A binder aimed at exposed β-strands has to solve two chemical problems at once. It must replace the water that hydrogen-bonds to any backbone it buries, and it must suit the side chains around that backbone. On the DUF3037 domain-containing protein from Snodgrassella, the site combined strands, neighbouring loops and part of a helix, with aromatic, aliphatic and charged groups close together. The binder was a nanobody. All structures and binding effects described here were computed rather than measured, and they may be mistaken.

Target sequence: MSDTSARWFVIRLSPDLATGELLNIGVGIIYNKQVFTKIIPNTKPFELLYGDHVKENLSFLLDLLKSSRDSFSALKSISPHLSFSSLNFVAGDSVEGILDRLYKSMIQIDRNLNN

Starting nanobody: QVQLVESGGGLVQAGGSLRLSCAASGLTFSNYYVAWFRRAPGKEREFVAAIVAGDGNTYYADSVKGRFTISRDHAKNTVSLQMNSLRPEDTAVYYCAAVRPRFEVNLDSPGDFDYWGQGTRVTVSA

Modelled complex:
Amino acid sequence: MSDTSARWFVIRLSPDLATGELLNIGVGIIYNKQVFTKIIPNTKPFELLYGDHVKENLSFLLDLLKSSRDSFSALKSISPHLSFSSLNFVAGDSVEGILDRLYKSMIQIDRNLNN
Amino acid sequence: QVQLVESGGGLVQAGGSLRLSCAASGLTFSNYYVAWFRRAPGKEREFVAAIVAGDGNTYYADSVKGRFTISRDHAKNTVSLQMNSLRPEDTAVYYCAAVRPRFEVNLDSPGDFDYWGQGTRVTVSA
């Protein structure tokens, strides 16, 4: 019925703290004081970029991130390898619709490598 | 035939207040997402505040949160920006912008807005 509006942010991973490089791995929405996220489903994109040896460490971080959905502040304390953009503002049809479109727009590492 | 006209700009000392107003013809603000943007000399337009259609939820840039208030008057078909505790870095041309709701609008992106006013100048002296 009424349009949805919310704050949103990008979730970024620093695979190697020494390089300072950041990769977008997910997006989050803060709506009605709840946090909703969409995150890359597995470590496969990172295995293709950084080799198989990073698989277990990254998989653990993804699992922690997926299980820590209580608040934005709780997400920000998970790991020094994770960083978060400043909050942005969006309006649209629904939390799920906005989240899916933001993910597709911002997360390019999850491209169709399998055809 | 849509026209947005800002007013209320001027010169004010730091710590002072101004109220900007945006009047519309050719659209009804309650049916639109409306935002204020500003452009300081030599800089790109930056988001200040937005008020959404329907419920009228409001959003603010971090730099102005707590000092500025966006509001809407349905009877006058206007949107206002009350600016308190002004600082020299608030000096800019302020623009009112509007867009129809659609399945996704980035409220803090100037490129997502279809209708713009001419701007009103705010100068905050130290």

Residues are numbered sequentially along each chain, without an antibody numbering scheme. Each trial edited the best design so far, called the incumbent, and was compared with it.

## Trial 1: P101I

Binder P101, in CDR3, only grazed target D3. Replacing it with isoleucine greatly reduced predicted binding, and the edit was discarded. The variant could not be placed reliably on the target. So faint a contact does not explain the loss, but proline restricts the backbone and may have held CDR3 in a useful shape.

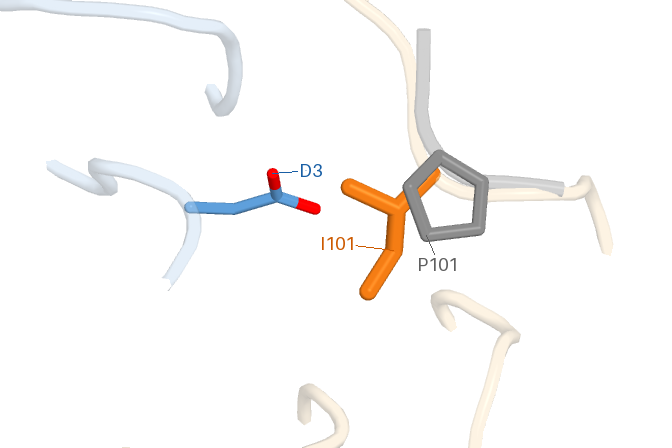
P101I near target D3, with the variant overlaid on the incumbent's pose, the old side chain in gray, the new one in orange and the target in blue. The close-ups each come from a single predicted structure, whose polar contacts are dashed; a bond that most other predictions lack is treated as absent in the text.

## Trial 2: T58I+N106K

Binder T58, in CDR2, had no consistent partner, while N106, in CDR3, brushed target W8, F89 and V90. With isoleucine and lysine in their places, predicted binding was essentially unchanged, so neither edit was kept. I58 still made no lasting contact. K106 lay against target W8, perhaps through its methylene chain, but the pair brought no net benefit.

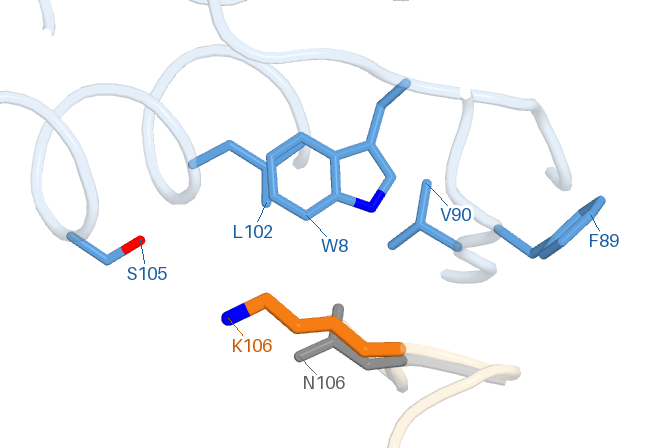
N106K with target W8, F89, V90, L102 and S105.

## Trial 3: E104R

In CDR3, binder E104 rested on target V90 and L102 and formed a salt bridge with target R101 on the helix. The arginine variant was a far poorer predicted binder and was dropped. No dependable model of its complex emerged. Reversing the charge probably replaced an attraction to R101 with a repulsion.

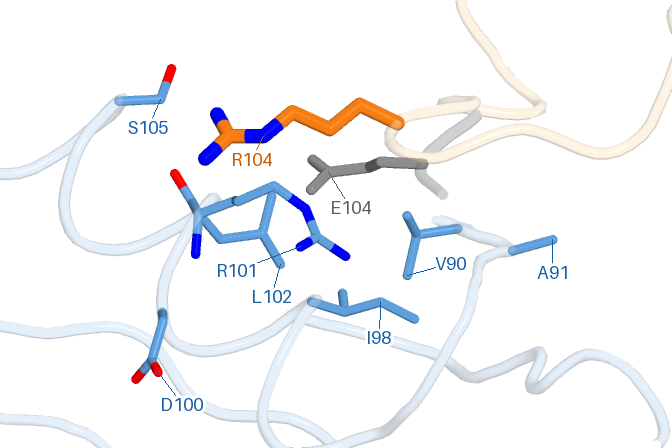
E104R overlaid on the incumbent's pose, near target V90, I98, R101 and L102.

## Trial 4: Y33K

Lysine replaced binder Y33, a CDR1 residue that hydrogen-bonded to target D3 and lay against D3 and A91. Predicted binding was sharply reduced, and tyrosine stayed. The variant's position on the target was uncertain. Although lysine could in principle pair with D3, its flexible, charged chain was probably a poor substitute for a flat ring over A91.

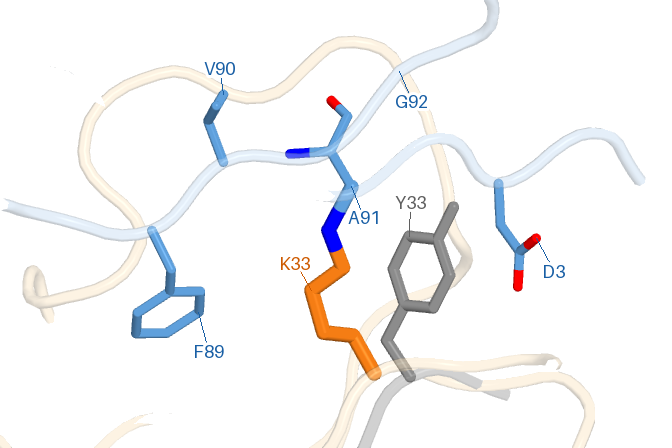
Y33K with target D3, F89, V90, A91 and G92.

## Trial 5: Y59L

Binder Y59, in CDR2, hydrogen-bonded to the backbone of target S5 and A6 and to the S5 side chain. It also leaned on target S5, R7 and F89. Leucine here gave a poorer predicted binder and was not retained. The complex had no well-defined arrangement, but a likely cause was that leucine's side chain cannot form hydrogen bonds with this polar stretch.

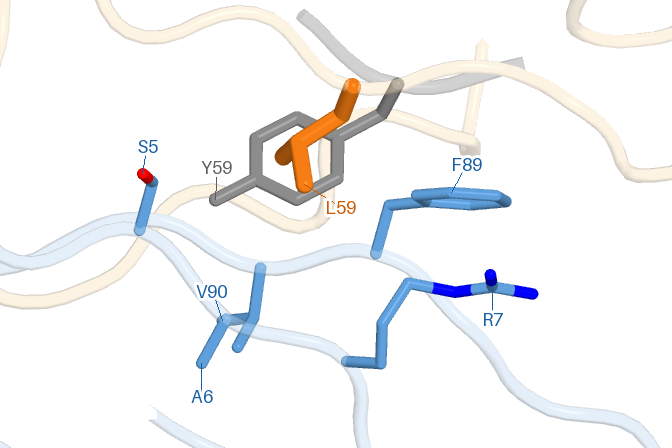
Y59L beside target S5, A6, R7 and F89.

## Trial 6: Y59Q+F103Y

Glutamine replaced binder Y59, with its bonds to target S5 and A6, and tyrosine replaced F103 in CDR3. F103 had rested on target D93 and used its own backbone to hydrogen-bond to target D93 and R101. Predicted binding stayed about level, leaving the incumbent in place.

Q59 kept the hydrogen bonds to S5 and contacted S5, A6 and F89. Y103 preserved the earlier contacts and added packing against R101. Elsewhere, binder D62 gained a salt bridge with target R7, and the like charge of binder K65 was no longer near R7. A polar side chain may therefore serve at position 59, although gains and losses from the two edits could have cancelled.

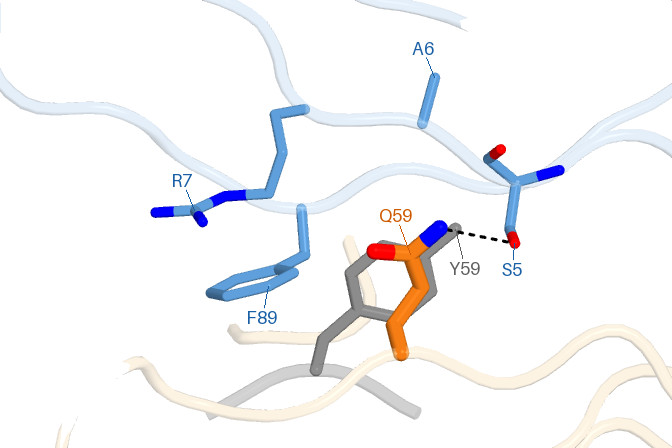
Y59Q beside target S5, A6, R7 and F89.

## Trial 7: D108V

Binder D108, in CDR3, sat against target N88 and F89. Changing it to valine reduced predicted binding severely, so aspartate remained. The variant had no reliable bound structure, and the original contacts offer no clear explanation. A hydrophobic, β-branched residue may have disturbed the loop's shape or solvation.

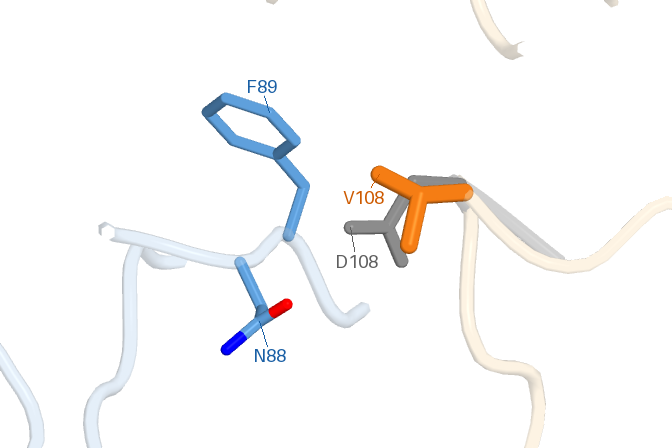
D108V overlaid on the incumbent's pose, next to target N88 and F89.

## Trial 8: F103A

This edit removed the ring of binder F103, which lay on target D93 while the backbone bonded to target D93 and R101. Predicted binding improved, and the variant became the incumbent. A103 gave up the packing on D93 but kept both backbone interactions. The useful part of this position thus seemed to be its main chain, and a nonpolar ring against a charged aspartate may have cost more than it returned.

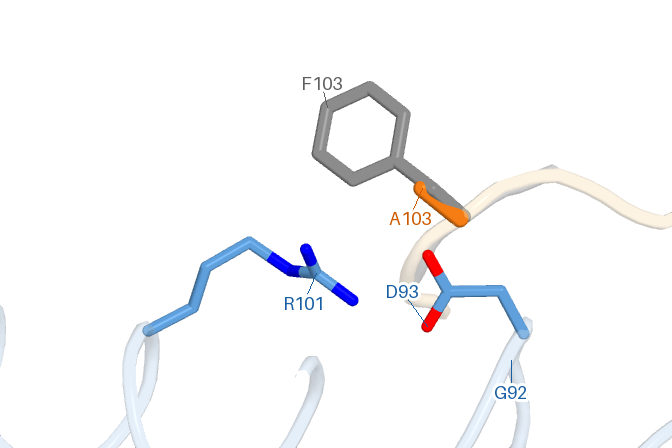
F103A with target G92, D93 and R101.

## Trial 9: E104L+N106E

In the incumbent, binder E104 touched target V90 and formed its salt bridge with target R101. Binder N106 only skimmed target W8, F89, V90 and L102. Substituting leucine and glutamate, respectively, made a better predicted binder, and both edits were carried forward.

L104 nestled among target V90, I98, R101 and L102, whereas E106 made only glancing contacts. Binder A103 exchanged its backbone hydrogen bond to R101 for packing against it. Filling the largely hydrophobic patch between strand and helix plausibly outweighed the lost salt bridge, since water competes strongly with surface ion pairs. The trial did not, however, separate the two edits.

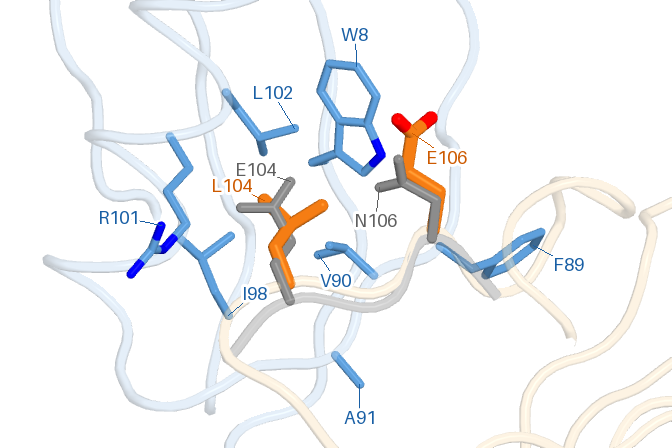
E104L+N106E with target W8, V90, I98, R101 and L102.

## Trial 10: E106H

Histidine next replaced binder E106, which scarcely reached target W8, F89 and V90. This improved predicted binding, and the incumbent acquired H106. The new side chain settled against W8 and V90. A flat, often neutral imidazole probably suited that aromatic and aliphatic surface better than a carboxylate, which is costly to strip of water.

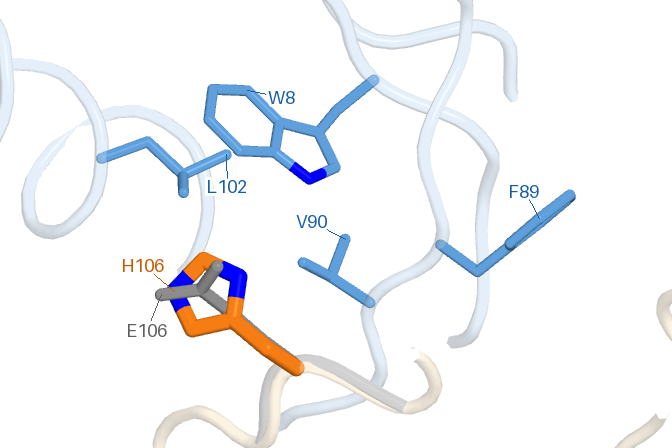
E106H with target W8, F89, V90 and L102.

## Trial 11: A103H

Binder A103 shared a backbone hydrogen bond with target D93 and touched target R101. Histidine left predicted binding much the same, and alanine was retained. H103 hydrogen-bonded to D93 and R101 and still lay against R101, but the backbone-to-backbone bond was gone. The new polar contacts may simply have compensated for that loss.

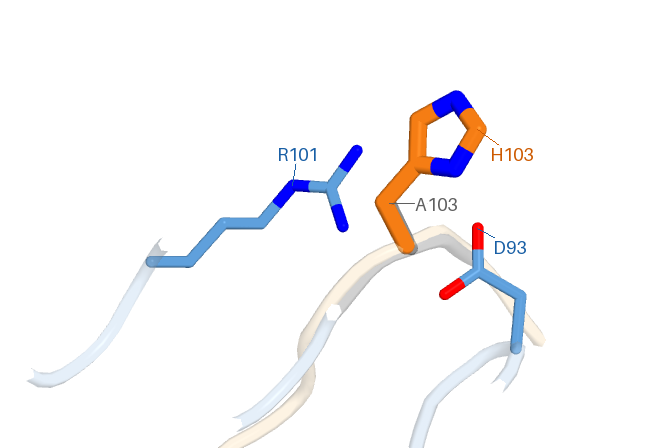
A103H with target D93 and R101.

## Trial 12: Y33N+V105Y

Asparagine replaced binder Y33, which bonded to target D3 and covered target A91. Tyrosine replaced V105 in CDR3, whose backbone paired with that of A91. The result was a much poorer predicted binder, and both edits were rejected.

N33 hardly reached D3. Y105 kept the backbone bond, lay on A91 and hydrogen-bonded to D3, while binder D108 gained a bond to the backbone of target F89. The new tyrosine thus took over much of the old one's role, and the contacts alone do not explain so large a loss. The ring's exact placement may have mattered, but either edit could have been responsible.

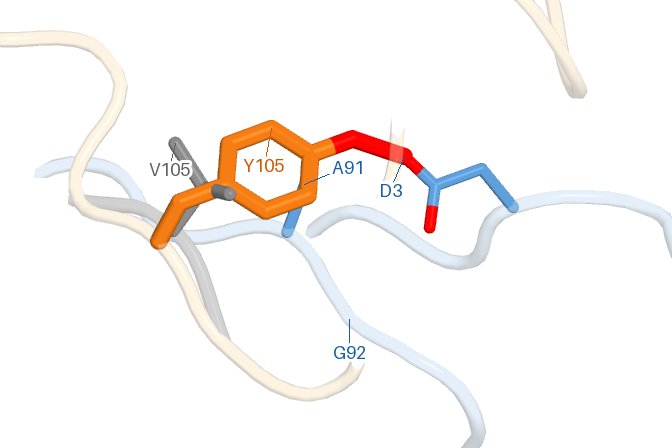
V105Y with target D3, A91 and G92.

## Trial 13: Y33W+L107F

Both edits enlarged binder residues that touched target A91. Y33 also bonded to target D3, while L107, in CDR3, paired its backbone with target F89 and rested on F89 and V90. Predicted binding was greatly reduced, and the incumbent stood. No trustworthy placement was found for the variant. One or both larger rings may have crowded the strand around A91.

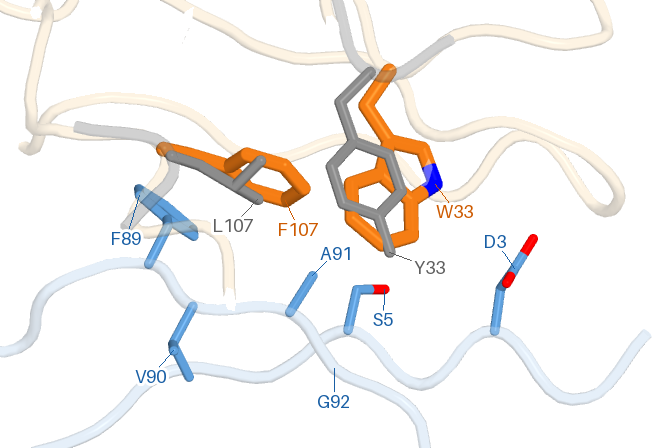
Y33W+L107F with target D3, S5, F89, V90 and A91.

## Trial 14: L104Y+H106W

Binder L104 occupied the patch formed by target V90, I98, R101 and L102, and binder H106 lay on target W8 and V90. With tyrosine and tryptophan there, the nanobody was a far poorer predicted binder, so the pair was set aside. Its bound arrangement was unresolved. Both positions faced V90, where there may have been too little room for bulkier groups, though neither edit was tested alone.

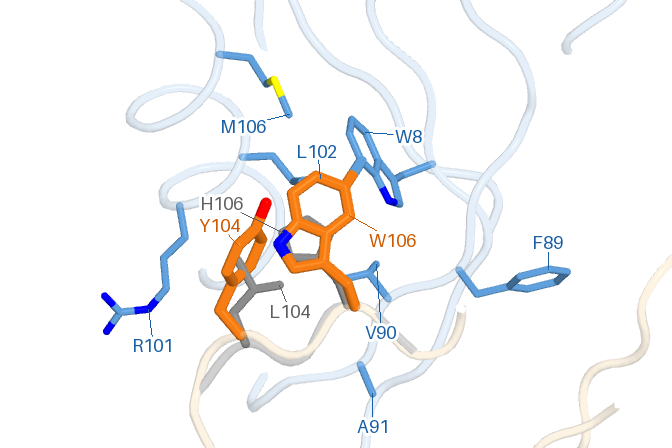
L104Y+H106W with target W8, V90, R101 and L102.

## Trial 15: Y33H

A smaller ring replaced binder Y33, which contacted target D3 and A91 and hydrogen-bonded to D3. Predicted binding was effectively unchanged, and the incumbent kept tyrosine. H33 still lay on A91 but lost the interactions with D3. Taken with the lysine result, this suggested that a modestly sized ring over A91 mattered more than the hydrogen bond.

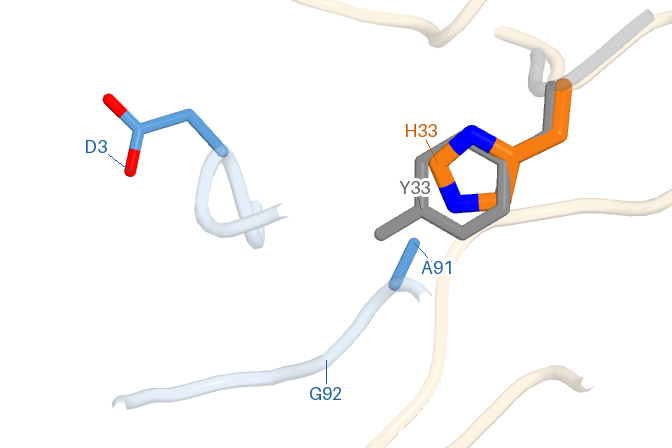
Y33H with target D3, A91 and G92.

## Trial 16: L107V

Binder L107 spanned target F89, V90 and A91 and formed a backbone bond with F89. Shortening it to valine reduced predicted binding, so leucine was kept. V107 held the backbone bond but packed only against F89. Binder Y59 also lost its packing on target A6 and R7, although binder D108 gained a bond to the F89 backbone. Valine was probably too short to cover the strand.

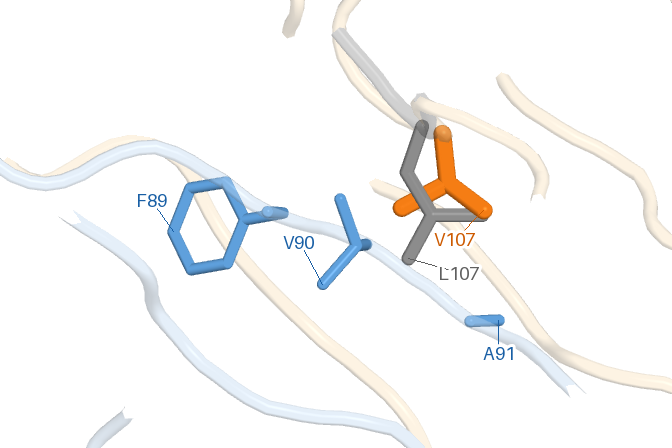
L107V with target F89, V90 and A91.

## Trial 17: D108Y

Tyrosine replaced binder D108, which in the incumbent rested on target F89. Predicted binding was reduced by a wide margin, and the edit was discarded. The variant could not be positioned with confidence. As with valine, the contacts left the loss unexplained, though aspartate's small size or charge may have supported the loop.

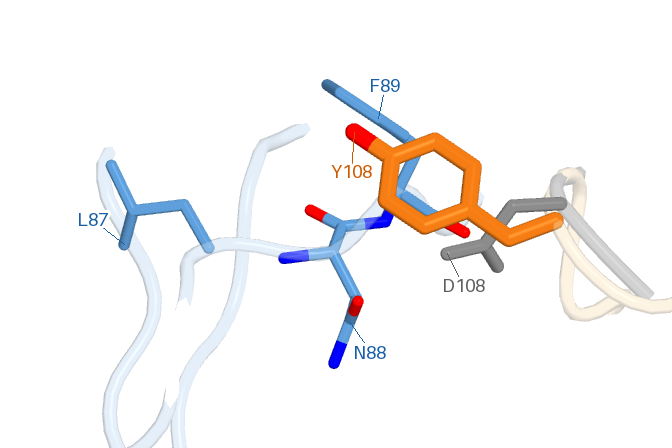
D108Y overlaid on the incumbent's pose, near target L87, N88 and F89.

## The resulting design

The best design overall carried F103A+E104L+N106H relative to the start. It was a far better predicted binder than the starting nanobody, although its interface was modelled with only moderate confidence.

Final nanobody: QVQLVESGGGLVQAGGSLRLSCAASGLTFSNYYVAWFRRAPGKEREFVAAIVAGDGNTYYADSVKGRFTISRDHAKNTVSLQMNSLRPEDTAVYYCAAVRPRALVHLDSPGDFDYWGQGTRVTVSA

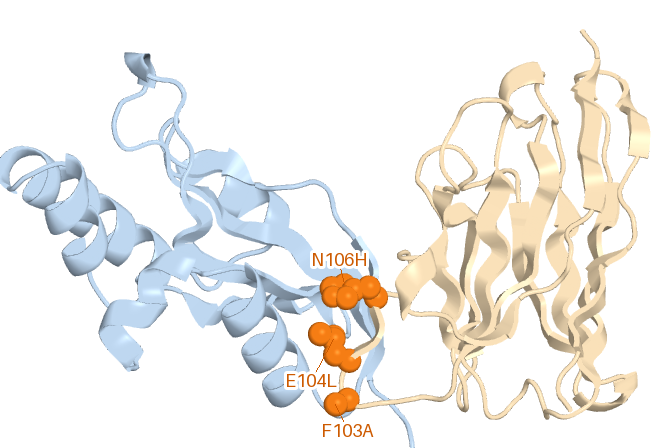
The whole final complex, with the target in pale blue, the binder in pale orange and the side chains that differ from the start as orange spheres.

For this target, the predictions favored a CDR3 running along the strand and into the adjoining loop, with the backbones of binder residues 103, 105 and 107 bonded to target D93, A91 and F89. Alanine sufficed at 103, and valine remained at 105. The preferred packing came from leucine at 104 between target V90 and the helix, histidine at 106 against target W8, and leucine at 107 across target F89 to A91.

Around this core, the predictions favored tyrosine or histidine at binder position 33 and a hydrogen-bonding side chain at 59 facing target S5. Binder P101 and D108 were best left alone. Binder F47, against target F89, and V52 and N57, against target S5, completed the modelled interface but were never varied.

The predictions argued against positive charge at binder position 33 or 104, leucine at 59, a shorter side chain at 107, and valine or tyrosine at 108. They also disfavored larger aromatics at 33, 104, 105, 106 and 107, although those were tested only within paired edits.